Reading mutations in a minibinder against an L,D-transpeptidase domain

The binder covers a mixed surface on the target, an L,D-TPase catalytic domain-containing protein from Pseudomonadota: a strand at the end of the chain, the acidic face of a helix, and neighbouring loops with small hydrophobic patches.

Target sequence: MIAATDKREGDGRSPAGRWPIRYVFYRPDRVAPPQTALKLVPLSPDDGWSDDPAAPDYNTHVKLPYVPSHEKLWRDDHVYDVIVVLGHNDDPPVPGMGSAIFFHLARPDYSGTEGCVAVAISDMLEFLREAQPGDEVEIR

Starting binder, 68 residues: QDFTEEEADEALRVAARRRGRRFRRDERDISVRLEAIVRLRSGDRFLLFRVRIGGEPGPVLRYRPARQ

Backbone model:
């Protein structure tokens, strides 16, 4: 199975554009709740994200078990210890136009980050302290 | 141009420090590329650079306050 960061290796870049920040997931077993004005959602092992274009809840946060195709958000690695959800194809989702973009943590060795919006945790926490609802990420 | 030479140079220095390595100015695989801009409603920005040092790319986020 290819991890979310591995899905973006090579030509799998996040779509260019200007995307609103929606909210933030974090691993409460690994990090203290980040200091932020953004909505925080603590992750649990039953959190997933539907990526099945045929599902009626495509491109939304879902609870496991979940039959259609999905990504598990509770990972063994640390790249999803903090996730900033960007509003791509989410109001409403259009099948085939791609799933949400996650702005998340880089691996310590930076493997699998090319084409991803990923940063070191110290950078993420600094950003979260300043972020406000209505802020946007422009991907180049 | 969405960033200055000074901002790119600082991103490079931050990346080198995080890798625990010094680099030479003549090292061939050095590059800094702007990948994303976080646009805060205040007018402040964060600039997300991808910095390559000797073939090892990595992200650096840099804060830029709005001009007065």
């Amino acid at each position: 199975m290819i991890a979310a960061t591995d899905k973006r290796e090579g030509d799998g870049r996040s779509p260019a554009g200007r995307w609103p920040i929606r909210y933030v997931f974090y691993r409460p077993d690994r990090v203290a709740p980040p200091q932020t004005a953004l909505k925080l959602v603590p992750l649990s092992p039953d959190d997933g994200w539907s990526d099945d274009p045929a599902a009626p809840d495509y491109n939304t946060h879902v609870k496991l078990p979940y039959v259609p195709s999905h990504e598990k958000l509770w990972r063994d690695d640390h790249v999803y210890d903090v996730i900033v959800v960007l509003g791509h194809n989410d109001d409403p989702p259009v099948p085939g136009m791609g799933s949400a973009i996650f702005f998340h943590l880089a691996r310590p060795d930076y493997s699998g980050t090319e084409g991803c919006v990923a940063v070191a945790i110290s950078d993420m926490l600094e950003f979260l302290r300043e972020a406000q609802p209505g802020d946007e990420v422009e991907i180049r | 141009q969405d960033f200055t030479e000074e901002e790119a140079d600082e991103a490079l220095r931050v990346a080198a420090r995080r890798r625990g390595r010094r680099f030479r100015r003549d090292e061939r695989d050095i590059s800094v590329r702007l990948e994303a801009i976080v646009r805060l409603r205040s007018g402040d920005r964060f600039l997300l650079f991808r910095v390559r040092i000797g073939g090892e790319p990595g992200p650096v986020l840099r804060y830029r306050p709005a001009r007065q």

All structures here are computed, and each mutation's effect is judged from a prediction, not a measurement. Mutations always belong to the binder, and each candidate is built on and compared with the running best, initially the starting binder.

Problem: What does D29P do in the loop before the binder's first strand?

Solution: Computed binding goes down sharply. Neither aspartate nor proline keeps a steady hold on the target, though packing against the target's Val137, Glu126 and Ala118 is lost elsewhere. Proline may restrict the loop unfavorably, but the contacts leave the cause open.

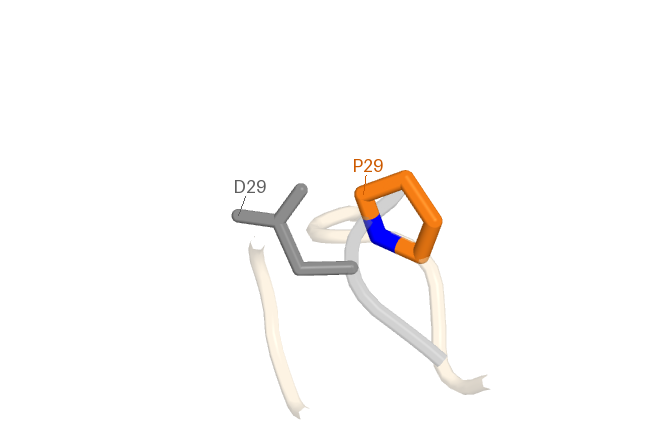
D29P, with no target residue near enough to draw; close-ups show the old side chain gray, the new one orange and target residues blue. Each close-up shows one of several predicted models, with close polar atoms joined by dashes; only those that persist from model to model count as bonds in the text.

Problem: How does R50S, in the second strand, fare?

Solution: It is predicted to impair binding. The binder's Arg50 packs against the target's Thr113 and hydrogen-bonds to it, backbone included. Serine makes no lasting contact, probably because it is too short to reach that loop.

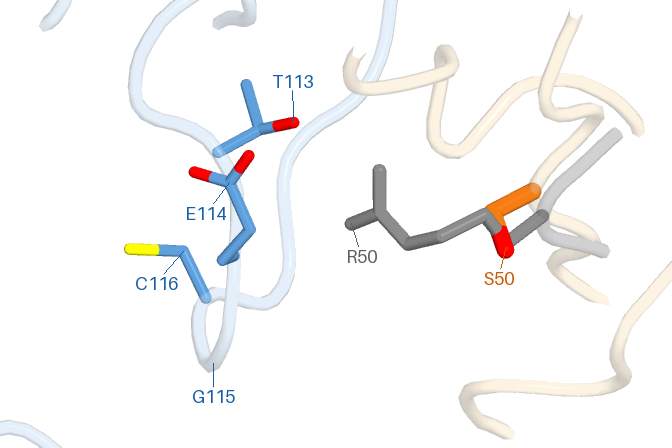
R50S beside the target's Thr113, Glu114 and Cys116.

Problem: What follows from pairing R33S in the first strand with D44N in the second?

Solution: This candidate is expected to be a weaker binder. Position 33 has no steady target contact before or after, and the new Asn44 only grazes the target's Glu130. These local contacts do not explain the loss, and neither mutation can be singled out.

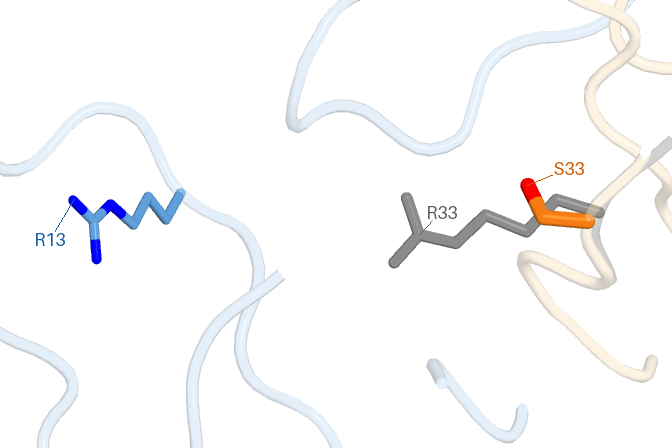
R33S with the target's Arg13.

Problem: What happens with R18T in the binder's first helix?

Solution: The result is a predicted loss. The binder's Arg18 forms a salt bridge with the target's Asp123, whereas threonine, short and uncharged, makes no stable contact. A long, positive side chain seems to suit this acidic spot.

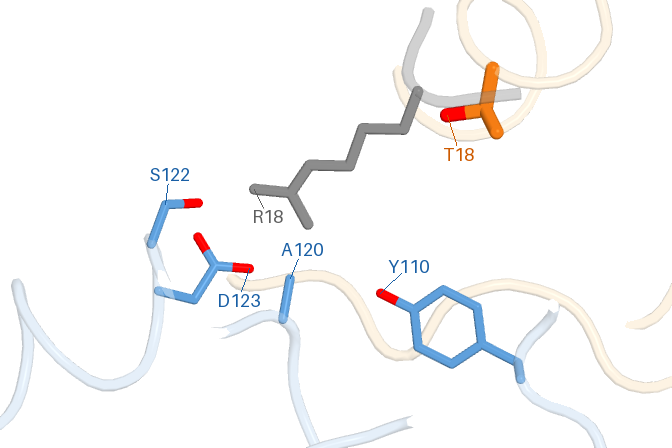
R18T near the target's Tyr110, Ser122 and Asp123.

Problem: How do L40A and R50Y, in the first and second strands, work together?

Solution: Computed binding falls steeply. The binder gives up Leu40, which packed on the target's Asp135, and Arg50, which bonded to the target's Thr113. The model cannot place this candidate reliably, so new contacts are unknown and the blame cannot be divided.

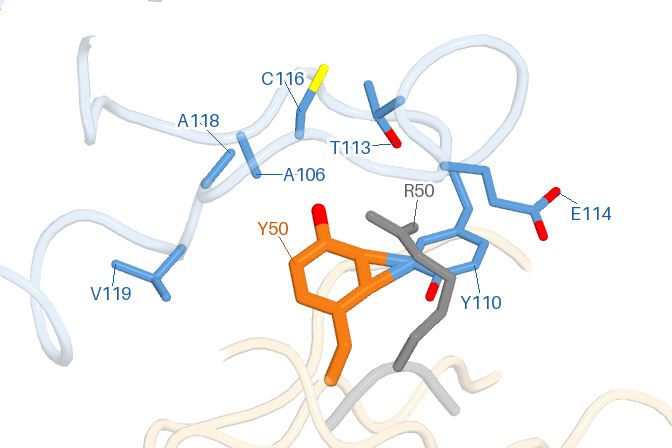
R50Y with the target's Tyr110, Thr113, Glu114 and Cys116.

Problem: What comes of P59Q in the third strand?

Solution: It is predicted to improve binding and becomes the running best. Proline packed against the target's Ala106, Tyr110, Ala118 and Val119. Glutamine keeps the packing on Tyr110 and Ala118, hydrogen-bonds to the backbone of the target's Cys116 and Ala118, and bonds to Tyr110 through its own backbone. Proline lacks both a polar side chain and a backbone NH, so replacing it may let the strand settle more closely.

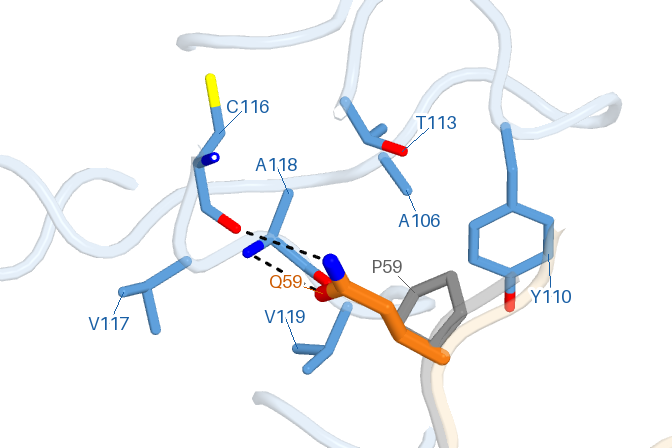
P59Q among the target's Tyr110, Cys116, Ala118 and Val119.

Problem: What is the effect of I37W and L48Y, in the first and second strands?

Solution: The pair gives a large predicted loss. The binder's Trp37 retains isoleucine's backbone pairing with the target's Glu138, adds a hydrogen bond to it, and packs on it and the target's Arg140. Tyr48 keeps leucine's contact with the target's Val117 and bonds to the backbone of its Cys116 and Ala118. However, the binder's Arg39 loses its backbone pairing with the target's Glu136. The added bulk may pry the paired strands apart, outweighing the new contacts.

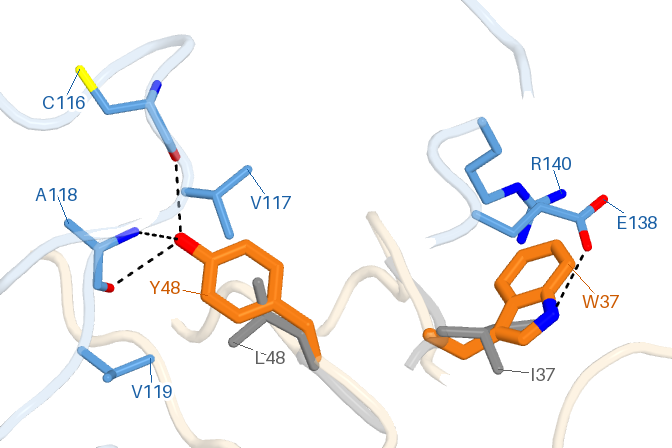
I37W and L48Y with the target's Val117, Ala118, Glu138 and Arg140.

Problem: How does the binder respond to E35D in the first strand plus Q59L in the third?

Solution: Computed binding goes up, and both mutations enter the running best. The binder's Asp35 pairs with the backbone of the target's Arg140, as glutamate did. Leu59 gives up glutamine's hydrogen bonds but packs on the target's Tyr110, Thr113 and Ala118. The binder's Arg33 also gains a salt bridge to the target's Glu114, and Arg50 engages that loop more fully. Hydrophobic packing plausibly suits position 59, though neither mutation is tested alone.

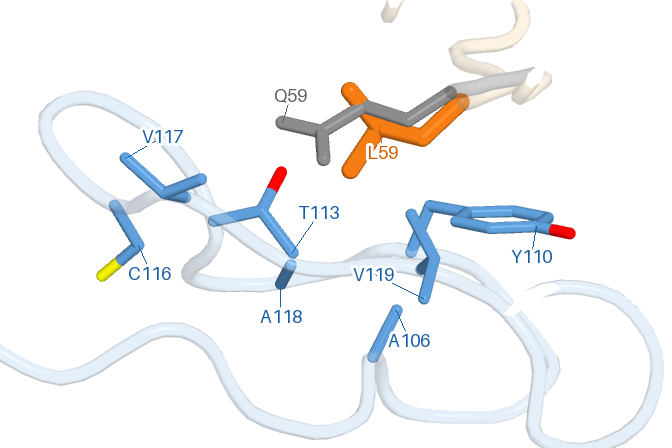
Q59L among the target's Tyr110, Thr113 and Ala118.

Problem: What does G58L do in the third strand?

Solution: Expect a weaker binder. Glycine only brushes the target's Tyr110, and leucine packs against it, but the binder's Pro57 loses its own contact with that ring and Arg33 loses its salt bridge. The larger side chain may displace its neighbours.

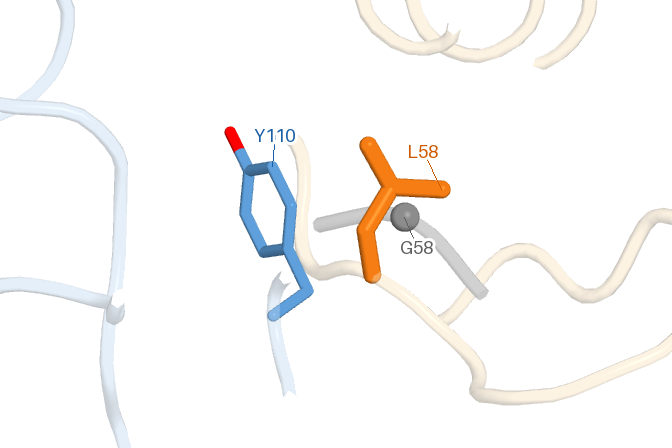
G58L beside the target's Tyr110.

Problem: How does F46H, in the second strand, turn out?

Solution: It is predicted to impair binding severely. The binder's Phe46 lies against Glu126, Phe127 and Glu130 of the target helix. Histidine holds none of these, and the binder shifts, losing packing at its positions 48, 57 and 59. A smaller, more polar ring seems unable to anchor this patch.

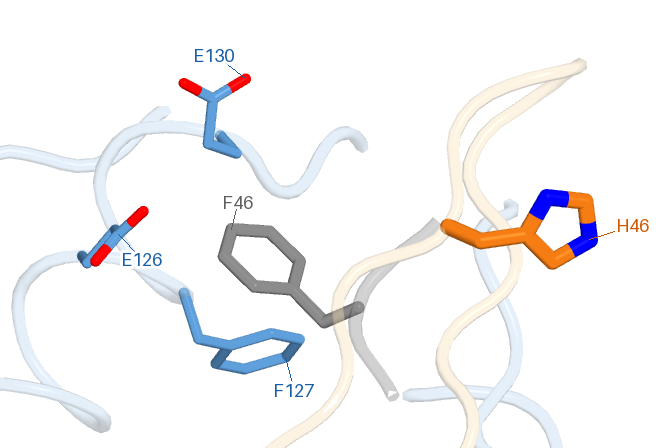
F46H facing the target's Glu126, Phe127 and Glu130.

Problem: What about L40H in the first strand?

Solution: Computed binding goes down. Histidine packs on the target's Asp135 as leucine did, but the binder's adjacent Arg41 loses its backbone hydrogen bond to Asp135 and its contact with the target's Gly134. The ring may disturb the fit at the strand's end.

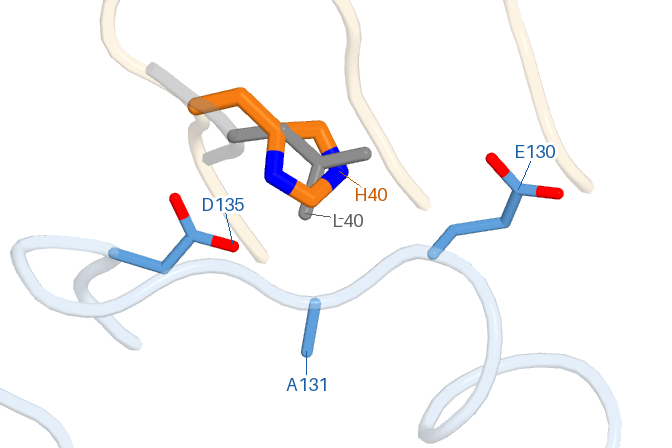
L40H near the target's Glu130, Ala131 and Asp135.

Problem: What results from A36P in the first strand and R41Q in the following loop?

Solution: This candidate is expected to be a far weaker binder. Beforehand, the binder's Ala36 lightly touches the target's last strand, and Arg41 contacts the target's Gly134 and Asp135. No trustworthy arrangement emerges afterwards. Proline could distort the pairing strand, but R41Q may also contribute.

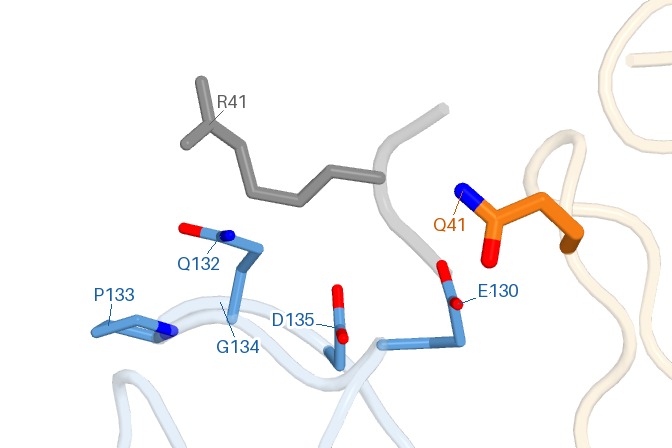
R41Q, laid onto the earlier design's pose, near the target's Pro133, Gly134 and Asp135.

Problem: Where does L61K, in the third strand, lead?

Solution: It leads to a large predicted loss. The binder's Leu61 packs on the target's Val119 and Asp123, with a backbone hydrogen bond to the latter. Lysine gains a salt bridge to the target's Glu126 but loses Val119 and that bond, while the binder's Phe46 parts from Glu126. An exposed charge pair apparently cannot replace the snug hydrophobic fit.

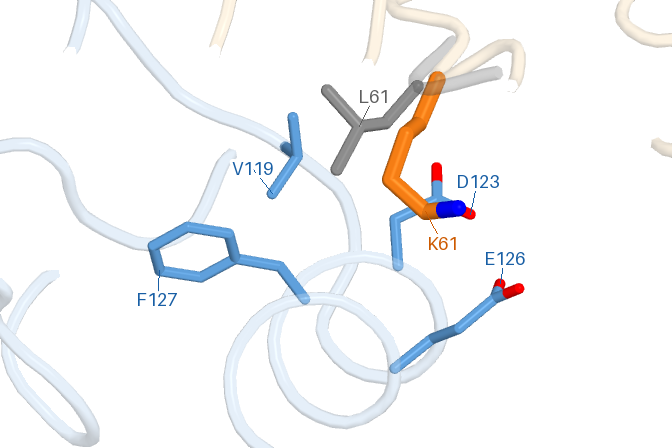
L61K with the target's Val119, Asp123 and Glu126.

Problem: How do R19F in the first helix and V38N in the first strand fare?

Solution: Computed binding drops a long way. The binder's Arg19 had bonded to the backbone of the target's Asp109, and Val38 had packed on the target's Phe127. The new complex is too uncertain to read. Phenylalanine's side chain cannot make that bond and asparagine is a poor hydrophobic partner, so either could be responsible.

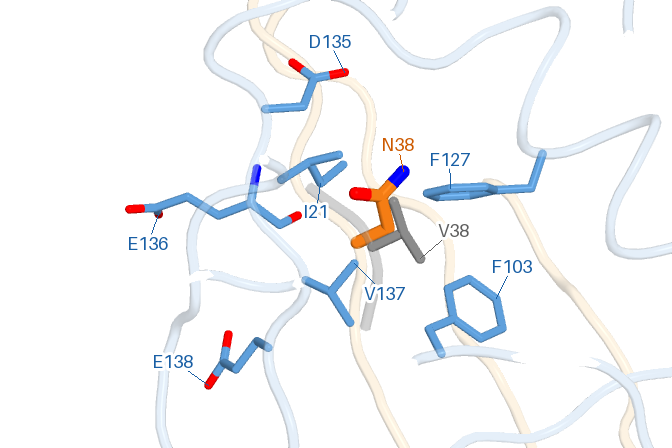
V38N near the target's Phe103, Phe127 and Val137.

Problem: What does R33K do in the first strand?

Solution: Predicted binding is essentially unchanged, and the running best stays. Arginine's salt bridge to the target's Glu114 disappears, and lysine merely skims the target's Arg140. That bridge therefore seems to contribute little.

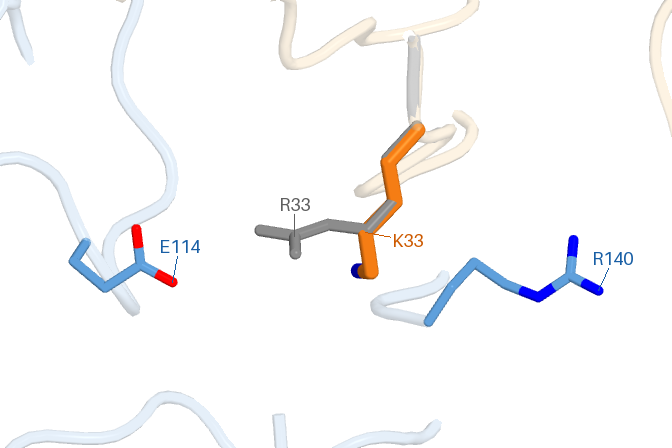
R33K with the target's Glu114 and Arg140.

Problem: What is the outcome of L40Y in the first strand?

Solution: It is predicted to impair binding greatly. Tyrosine keeps leucine's contact with the target's Asp135 and also reaches the target's Phe127, Glu130 and Ala131. The added contacts do not explain the loss, but together with the histidine result they suggest that rings fit poorly here.

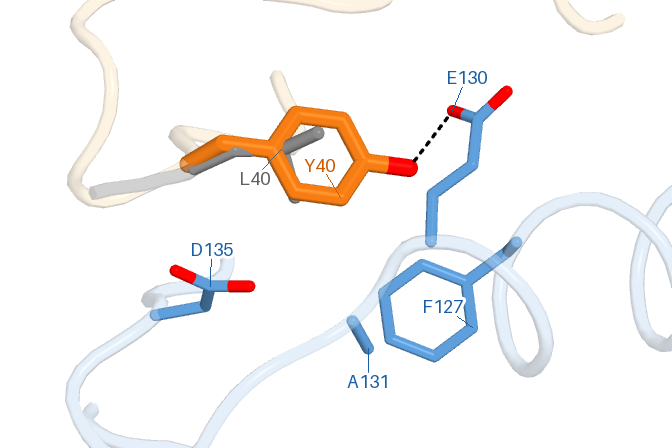
L40Y among the target's Phe127, Glu130, Ala131 and Asp135.

Problem: What follows from G58A in the third strand?

Solution: Computed binding holds level, so the mutation is not kept. Alanine packs on the target's Tyr110, which glycine hardly reached, and the binder's Leu59 gains a backbone hydrogen bond to it. There appears to be room for a methyl group, but no clear reward.

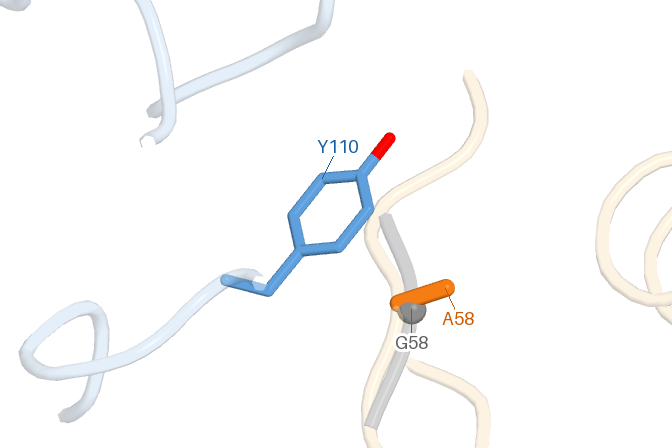
G58A beside the target's Tyr110.

Problem: How do L34Y and G58Y, in the first and third strands, combine?

Solution: They produce a steep predicted loss. The binder's Tyr34 packs on the target's Arg140 and Tyr58 on the target's Tyr110, both previously faint contacts, while the binder's Arg50 stops packing on the target's Glu114. Crowding at position 58 would agree with the leucine result, though L34Y may share the responsibility.

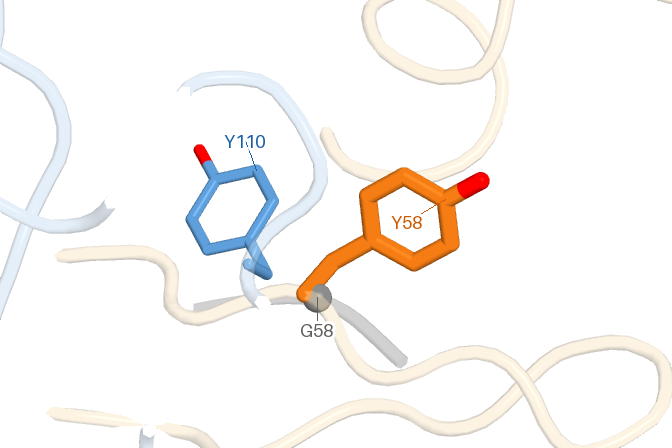
G58Y beside the target's Tyr110.

Problem: What happens with F46Y in the second strand and L61A in the third?

Solution: The candidate is expected to be a weaker binder. Tyr46 preserves phenylalanine's packing on the target's Glu126, Phe127 and Glu130. Ala61 keeps leucine's contacts with the target's Asp123 but, like lysine, loses the target's Val119. That missing packing is a plausible cause, although the tyrosine hydroxyl cannot be cleared.

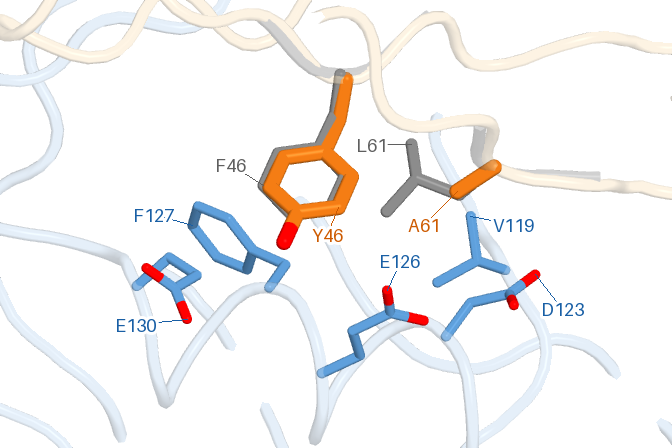
F46Y and L61A with the target's Val119, Asp123, Glu126 and Phe127.

The overall best carries E35D and P59L, the latter reached through glutamine. It is expected to be a much stronger binder than the starting design, and its interface is predicted with confidence.

Final binder: QDFTEEEADEALRVAARRRGRRFRRDERDISVRLDAIVRLRSGDRFLLFRVRIGGEPGLVLRYRPARQ

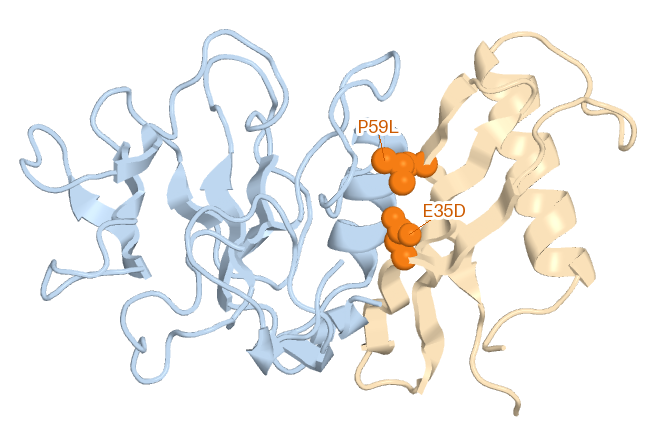
The final complex, with the target pale blue, the binder pale orange and side chains that differ from the start as orange spheres.

The predictions favor a binder whose first strand pairs, through the backbone of positions 35, 37 and 39, with the target's Arg140, Glu138 and Glu136. Around it they favor well-fitted hydrophobic side chains: Phe46 against the target's Phe127, Leu61 against its Val119, Leu40 against its Asp135, and Leu59 between its Tyr110 and Ala118. The binder's Val38 and Leu48 add to this packing, though they are changed only alongside other positions. Arginine is favored at binder position 18, reaching the target's Asp123, and at 50, reaching the target's Thr113 loop, while lysine serves equally well at 33.

The predictions disfavor rings at binder position 40, histidine at 46, lysine at 61, bulk at 58, and proline at 29, at 59 and possibly within the pairing strand. On this surface, additional contacts often accompany weaker computed binding, so a new side chain is most promising when it leaves the strand pairing and neighbouring packing intact.